# A nanobody against a flagellar protein, substitution by substitution

The only tryptophan in this flagellar protein sequence lies on a helix at the site studied here. Its broad indole ring has a glutamate one turn away, and a neighboring loop leads back to a helix bearing two phenylalanines. The binder is a nanobody of 119 residues.

Target sequence: MDPRIQSLHRPLPIPERRPVNQKPSSSFQQFLQEAKEIKVSKHAMERMRDRKIEISEQTWSQIGERMTEASKKGVDQSLVVLNDAALVVSSKNRTVVTAMDRNEAQSQIFTNINGTMFVYE

Starting nanobody: QVQLVESGGGLVQAGGSLRLSCAASGITLSTYIMGWYRQAPGKERELVAGISTNGRLTYYADSVKGRFTISRDNAKNTVYLQMNSLKPEDTAVYYCAAYGAYYSNDAYWGQGTQVTVSS

Modelled complex:
Amino acid sequence: MDPRIQSLHRPLPIPERRPVNQKPSSSFQQFLQEAKEIKVSKHAMERMRDRKIEISEQTWSQIGERMTEASKKGVDQSLVVLNDAALVVSSKNRTVVTAMDRNEAQSQIFTNINGTMFVYE
Amino acid sequence: QVQLVESGGGLVQAGGSLRLSCAASGITLSTYIMGWYRQAPGKERELVAGISTNGRLTYYADSVKGRFTISRDNAKNTVYLQMNSLKPEDTAVYYCAAYGAYYSNDAYWGQGTQVTVSS
């Protein structure tokens, strides 16, 4: 949310239109991407947006910790089960590979998963 | 309630220095990427500096490289911008911002502190 003088009295935790990223500050967008603790593939990001999957920063932090633990145990891909969604993550690459809502997850057959983690939100 | 409160702004002569602080309450900054922005009257907001959660990655706009330094003290839940060799062009309202280090939509902004650099 842009804190422009005229409108900055509004509380901005509403990630409303976080305008999108488009172009502006492309060097800043690059910095933000490099500074992120977990990568989200383009595919996963689109699916999360389309299914309105929103994950809090605290929940993301827990996922990141579990991915670190999994990587130390040699787990490559994991299924992360959340309250209303499921993610497939590569713990080795610290990347979210795909995402789905719980209805989709109920009918999926997951392959190449050698770990599962439940993260209660 | 999350708040980011900037301080340290003021009037300074060209060539001088100021140190801005941004103290947070209601969130723990150690999991947030922090940035400083500025906006001069009639101009678009621009990012000035950014710093990763642990401080190991930083970013500076070309216009301030070598003159400004961003730092953080996670134990004090505060981020700083040391501004040296100030120029009249640095006159603006300076804002700190916190962004989630993951793909949440969390973003928080302060109310700003005025910096005015006179000739």

Every structure here is computed, and every verdict on binding comes from a prediction about the interface, not from a measurement. Residues are numbered sequentially along each chain, without an antibody numbering scheme.

In the starting model, nanobody I33 (CDR1), L47 (framework), L57 and Y59 (CDR2) cover the target helix carrying F28, F31, L32 and A35. The CDR3 backbone hydrogen-bonds to the target loop at K36 and E37, while its Y102 and Y103 reach the tryptophan, W60, near the glutamate, E57. Each variant is compared with the parent sequence, the best design up to that point.

## S104T

The S104T variant's predicted grip on the target is about as tight as before. In CDR3, serine 104 lies against target E57 and hydrogen-bonds to it. Threonine keeps the hydroxyl and that bond, and adds a hydrogen bond involving the backbone with target K36. As the nanobody resettles, its Y103 trades target K36 for M48. The small alcohols appear interchangeable, and the parent sequence stands.

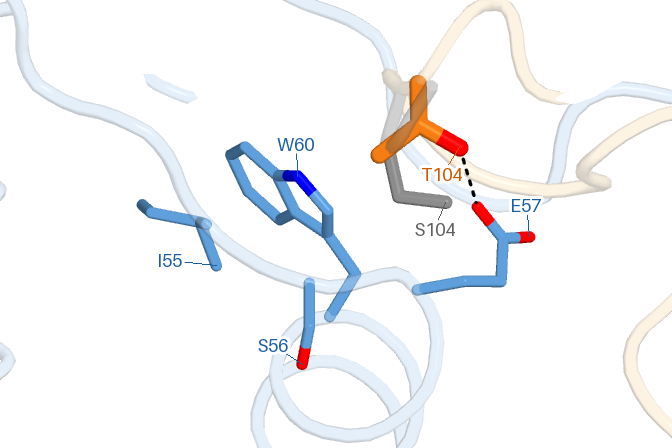
S104T near target S56, E57 and W60, with the old side chain gray, the new one orange and target residues blue. Only one of the repeated predictions is pictured each time, with dashes for its possible hydrogen bonds; the text goes by what most predictions agree on, which may be fewer bonds.

## Y103V

By prediction, Y103V makes little difference to binding. This CDR3 tyrosine spans target K36, V40, M45 and W60, whereas valine reaches only V40 and W60. In the altered pose, nanobody Y102 and S104 lose hydrogen bonds to target E57, but nanobody D106 also escapes that residue's like charge. These effects may offset one another. Tyrosine is retained.

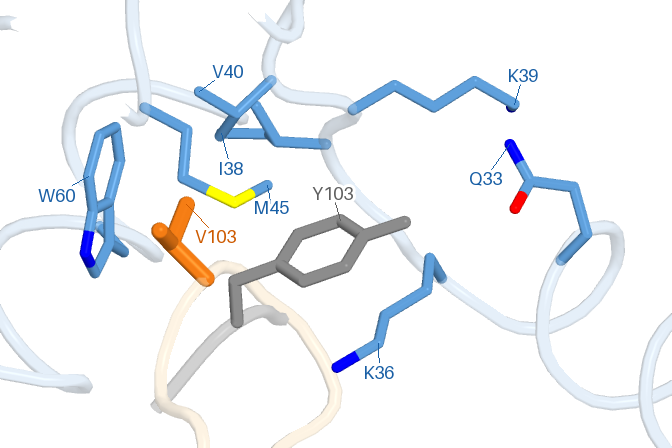
Y103V among target K36, V40, M45 and W60.

## A107E

Predicted affinity for the target improves after A107E. Neither alanine nor glutamate at this CDR3 position holds a steady contact with the target. The nanobody does move, and its Y103 gains contact with target I38. An indirect effect on the loop is possible, but the contacts give no clear explanation. A107E enters the parent sequence.

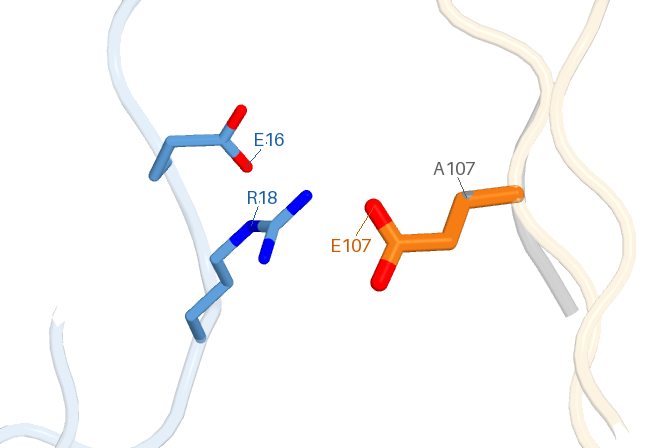
A107E with target E16 and R18.

## D106Y

The D106Y variant is expected to hold the target more loosely. Aspartate 106 of CDR3 sits near target E57, an apparent repulsion that tyrosine removes while only grazing target P13. The complex rearranges, however: nanobody I33 gains target K36, but Y102 loses its packing against E57, and Y103 loses both packing and a hydrogen bond at I38. Accommodating the ring probably costs more than the charge relief returns. Aspartate stays.

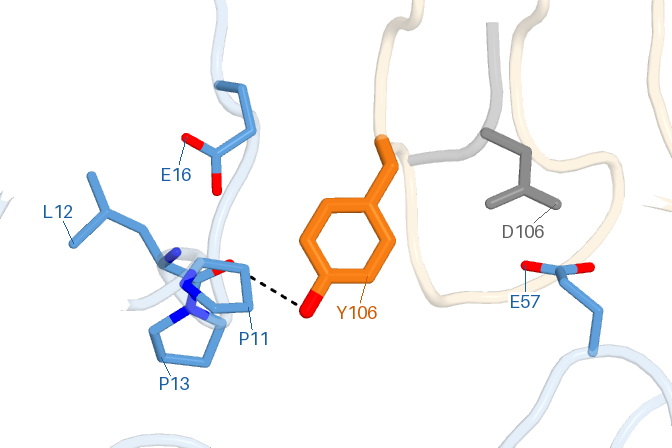
D106Y with target P13 and E57.

## T53N and A101K

Taken together, T53N and A101K are a predicted gain for binding. In CDR2, asparagine 53 keeps threonine's hydrogen bond to target E37, though not its packing. In CDR3, lysine 101 preserves alanine's backbone bonds to target E37 and E57 and adds a salt bridge to E37. Nanobody Y103 gives up target I38 and gains a backbone hydrogen bond with W60, and D106 settles against E57.

A positive side chain suits this acidic neighborhood, but the comparison cannot apportion credit between the substitutions. Both are carried forward.

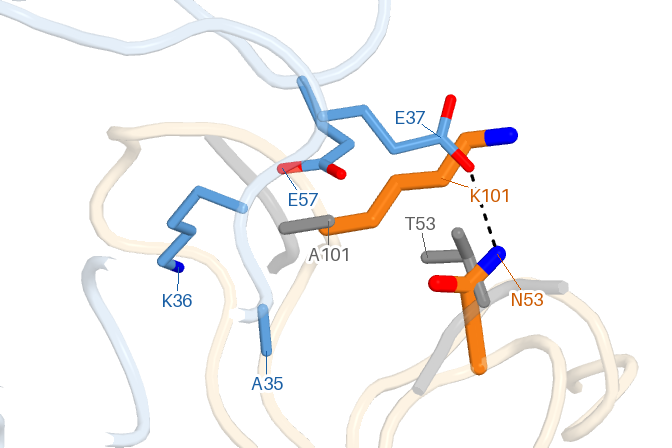
T53N and A101K around target K36, E37 and E57.

## S104W

Modelled affinity falls sharply after S104W. The parent's serine fits against target E57 and hydrogen-bonds to it, while the tryptophan variant yields no reliable placement on the target. Since threonine is tolerated here, the likely difficulty is the bulk of the indole, perhaps together with the missing hydroxyl. Serine is kept.

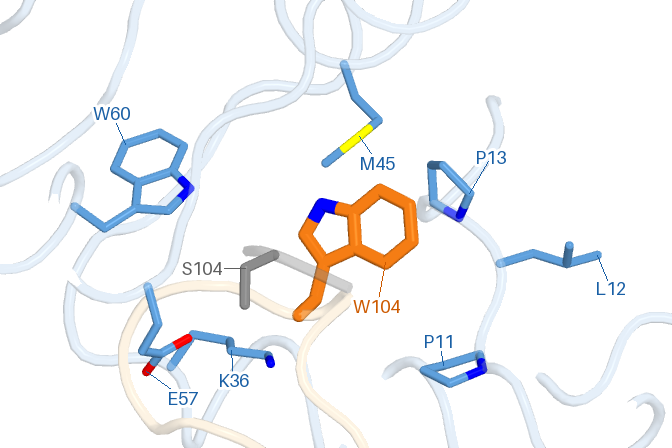
S104W, laid onto the parent's pose, with target K36, M45, E57 and W60.

## G50N

The computed grip of the G50N variant is much looser. Glycine 50 of CDR2 just brushes target F31, and asparagine presses against that ring. The nanobody is displaced: its Y59 gains target F28, but Y37 and Y99 lose that residue and I33 loses L32. The space above glycine seems to be what lets the helix sit close, and the substitution is dropped.

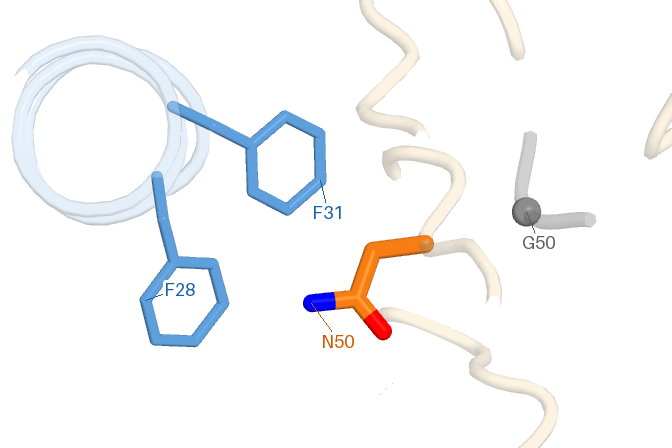
G50N beside target F28 and F31.

## Y99F

In the prediction, Y99F is essentially neutral for binding. This CDR3 tyrosine rests against target F28 and L32. Phenylalanine lacks only the hydroxyl, yet has no persistent target contact once the pose adjusts. The tyrosine's contacts therefore seem to contribute little, and the parent sequence is unchanged.

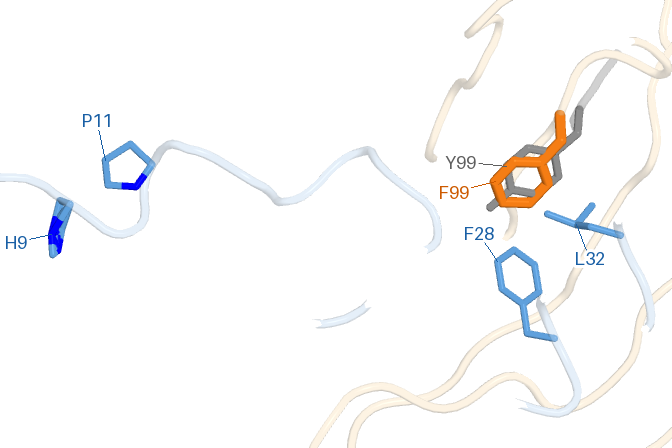
Y99F with target F28 and L32.

## I51F and N53R

After I51F and N53R, expected affinity is greatly reduced. In the parent's CDR2, isoleucine 51 makes glancing contact with target F31 and asparagine 53 hydrogen-bonds to target E37. The variant cannot be placed with confidence. Arginine could in principle pair with E37, but both replacements are larger and either might disturb the loop. Neither is kept.

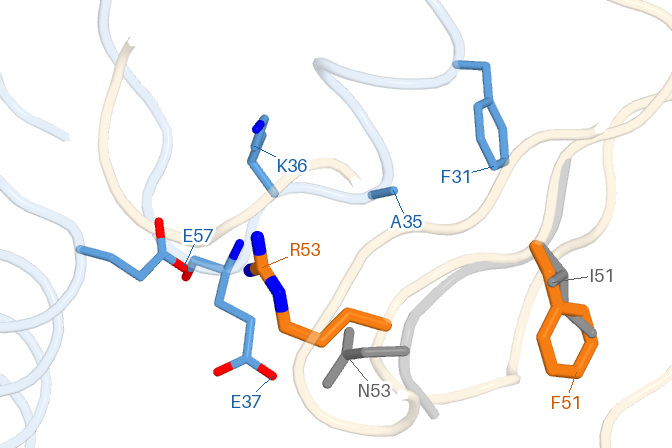
I51F and N53R, laid onto the parent's pose, with target F31, A35 and E37.

## I33Y

The I33Y variant's predicted hold on the target is far weaker. Isoleucine 33 of CDR1 nestles among target F31, L32, A35 and K36, and with tyrosine no dependable complex emerges. A compact aliphatic group presumably fits this largely nonpolar surface better than a long, rigid phenol. Isoleucine remains.

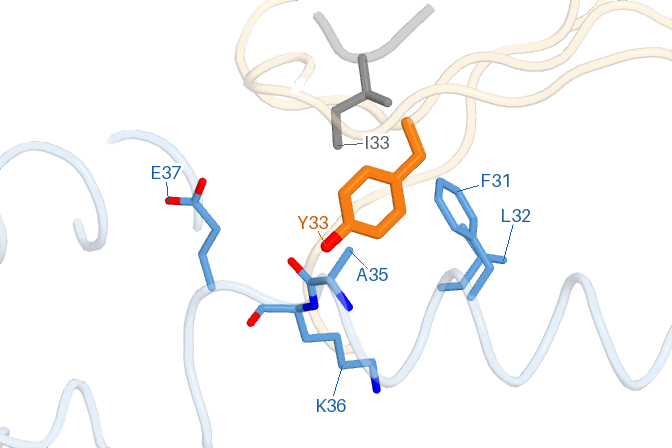
I33Y among target F31, L32, A35 and K36.

## I51T and N105L

The pairing of I51T and N105L reads as a loss for modelled binding. Threonine 51 skims target F31 much as isoleucine does. In CDR3, leucine 105 gives up asparagine's light touch on target E54, and as the nanobody moves, its Y103 loses target K36 and K39. One substitution removes hydrophobic bulk and the other a polar group near an acid, so either could be responsible. Both are discarded.

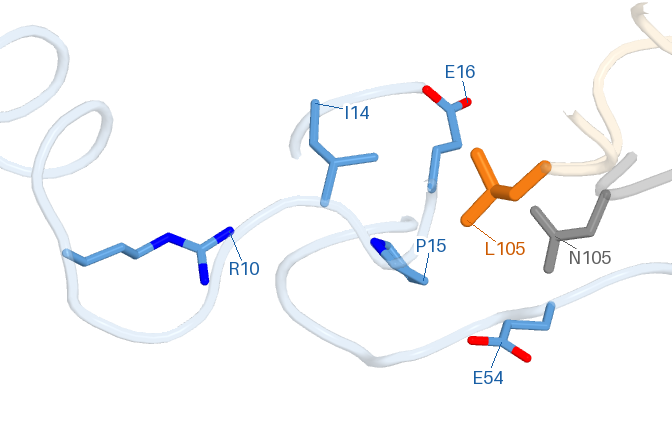
N105L with target P15, E16 and E54.

## K101I and N105D

Computed affinity after K101I and N105D is much lower. Isoleucine 101 keeps the backbone pairing and packing with target E37, but loses the salt bridge and the backbone bond to E57. Aspartate 105 leaves target E54 and grazes Q6. In the new pose, nanobody N53 and Y102 lose hydrogen bonds to E37 and E57 respectively, and Y103 loses K36.

Both substitutions make CDR3 more negative beside several glutamates, a plausible cause, though their shares are unknown. The parent sequence stands.

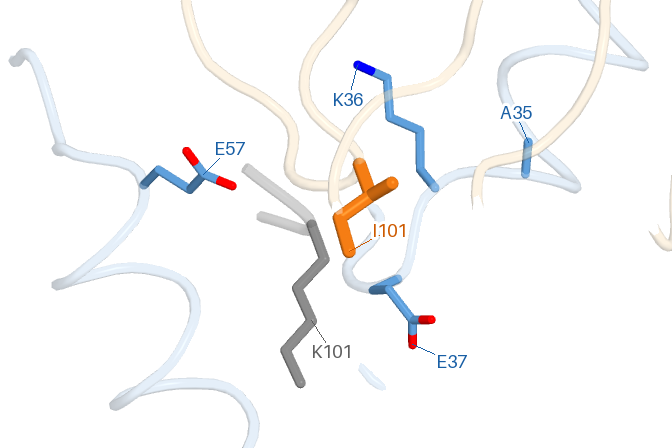
K101I with target K36, E37 and E57.

## Y103T

The Y103T variant is predicted to grip far more loosely. Here the parent's tyrosine contacts target Q33, K36, K39, V40, M45 and W60, and the threonine variant finds no convincing pose. Valine, of nearly the same shape, is tolerated in the starting design, which suggests that nonpolar character matters more than the ring. The two are tested in different parents, however, so the inference is tentative. Tyrosine stays.

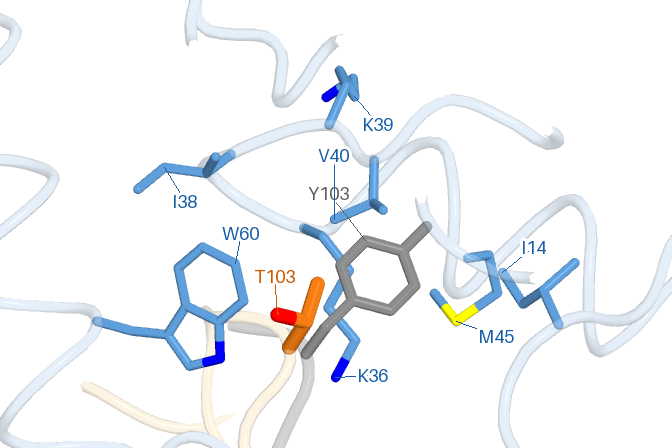
Y103T, laid onto the parent's pose, with target K36, V40, M45 and W60.

## G50T

On the computed evidence, G50T is a large loss for binding. Where glycine scarcely meets target F31, threonine lies against both F28 and F31. The nanobody reorients, its I33 losing target L32 and its Y99 losing F28 and L32. As with asparagine, the added side chain appears to act as a wedge, gaining contact at its neighbors' expense. Glycine is retained.

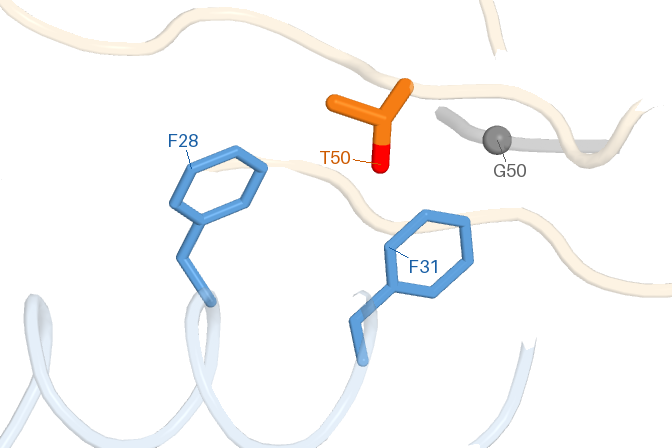
G50T beside target F28 and F31.

## N53T

Expected affinity rises with N53T, which restores the original CDR2 residue. Asparagine hydrogen-bonds to target E37, whereas threonine, in an adjusted pose, only brushes it, so the contacts do not explain the gain. N53T joins the parent sequence.

The result differs from the earlier A107E design by A101K alone. This isolates lysine 101 as a predicted benefit and suggests that the paired substitution advanced despite its asparagine.

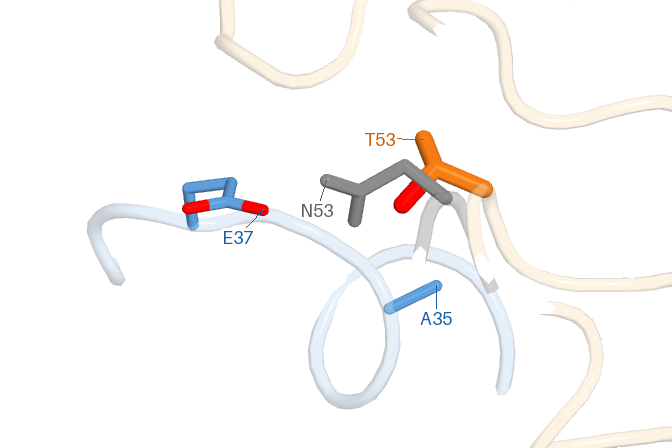
N53T with target A35 and E37.

## I33W

The modelled grip of the I33W variant is much weaker. Tryptophan replaces the isoleucine that meets target F31, L32, A35 and K36, and no trustworthy arrangement results. Together with I33Y, this points to a space too confined for a large aromatic group. The substitution is not kept.

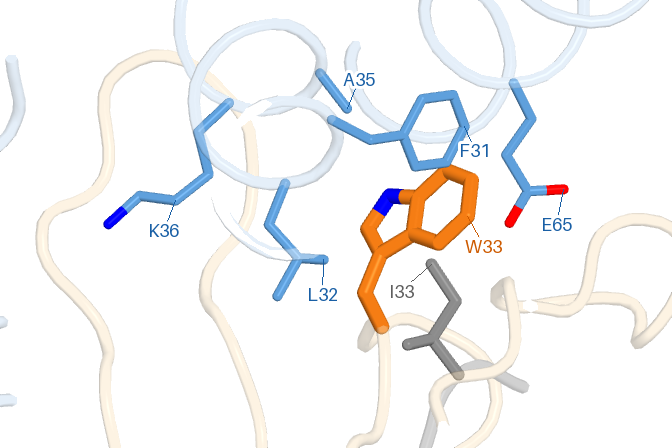
I33W among target F31, L32, A35 and K36.

## S52P and Y102E

In combination, S52P and Y102E are a severe predicted loss for binding. Serine 52 of CDR2 lightly touches target F31 and A35. Tyrosine 102 of CDR3 contacts target E37, I38, E57, W60 and S61, with backbone hydrogen bonds to K36 and E57. The variant has no well-defined position on the target. Glutamate would put an acid between two others, and proline could distort CDR2, so the cause remains unresolved. Neither is adopted.

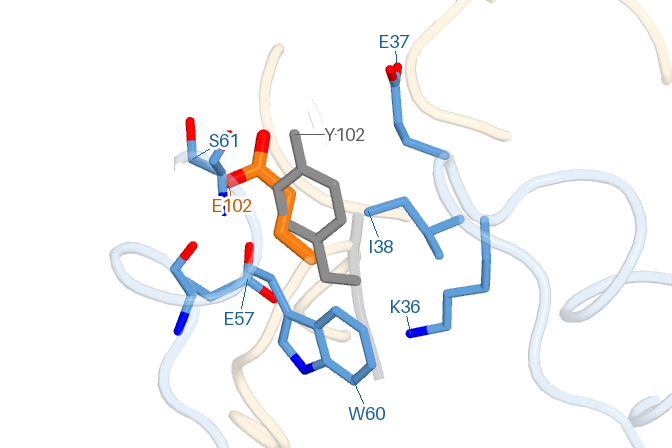
Y102E, laid onto the parent's pose, with target E37, I38, E57 and W60.

## Y99N

Predicted affinity after Y99N is about unchanged. Tyrosine's contact with target F28 gives way to asparagine's faint one with K36, and nanobody Y103 loses its packing against target W60. As with phenylalanine, position 99 appears permissive. The parent sequence is retained.

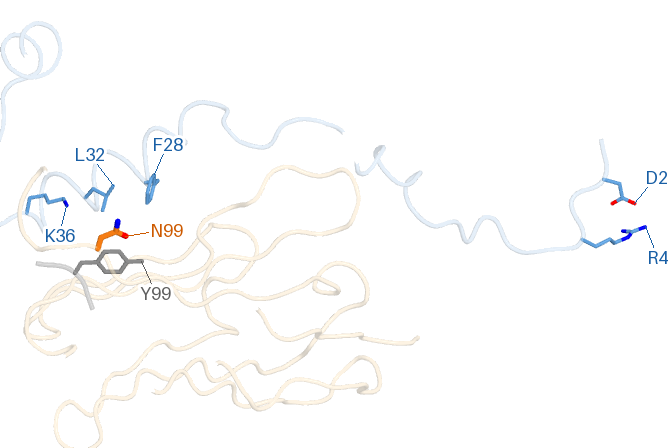
Y99N with target F28, L32 and K36.

## The final design

The best design carries A101K and A107E, with position 53 back at threonine. It is predicted to bind far better than the starting nanobody, although its modelled interface is only moderately confident.

Final nanobody: QVQLVESGGGLVQAGGSLRLSCAASGITLSTYIMGWYRQAPGKERELVAGISTNGRLTYYADSVKGRFTISRDNAKNTVYLQMNSLKPEDTAVYYCAAYGKYYSNDEYWGQGTQVTVSS

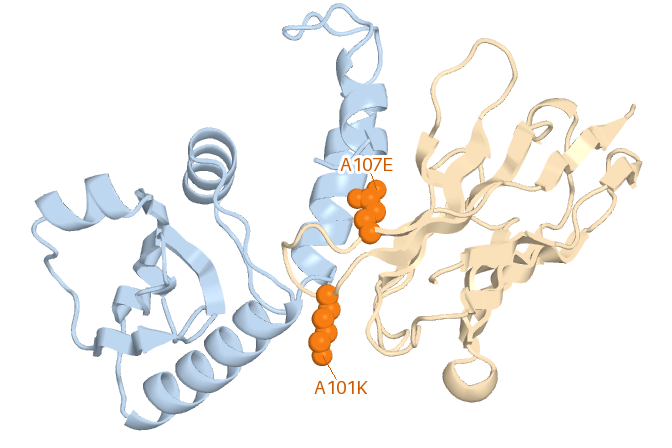
The final complex, with the target pale blue, the nanobody pale orange and side chains that differ from the start as orange spheres.

## What the target asks of a binder

Against the target helix at F28, F31, L32 and A35, the predictions favor a close, largely nonpolar surface, supplied by nanobody I33, Y37, L47, L57 and Y59. They favor isoleucine over large aromatics at 33 and no side chain at 50, while 99 tolerates varied chemistry.

Along target K36 and E37, the models use backbone hydrogen bonds from nanobody positions 100 to 102. Lysine is favored over alanine at 101, although its salt bridge is absent from the final model and may not be the reason. Around target W60 and E57, the preferred arrangement has tyrosine at 102, a hydrophobic side chain at 103 and a small alcohol at 104. Threonine at 53 and glutamate at 107 are favored for reasons the contacts leave open.

The predictions disfavor extra bulk at 33, 50 and 104, tyrosine at 106 and, less certainly, added negative charge facing the target's glutamates. They favor preserving the fit of the whole interface over gaining any one contact.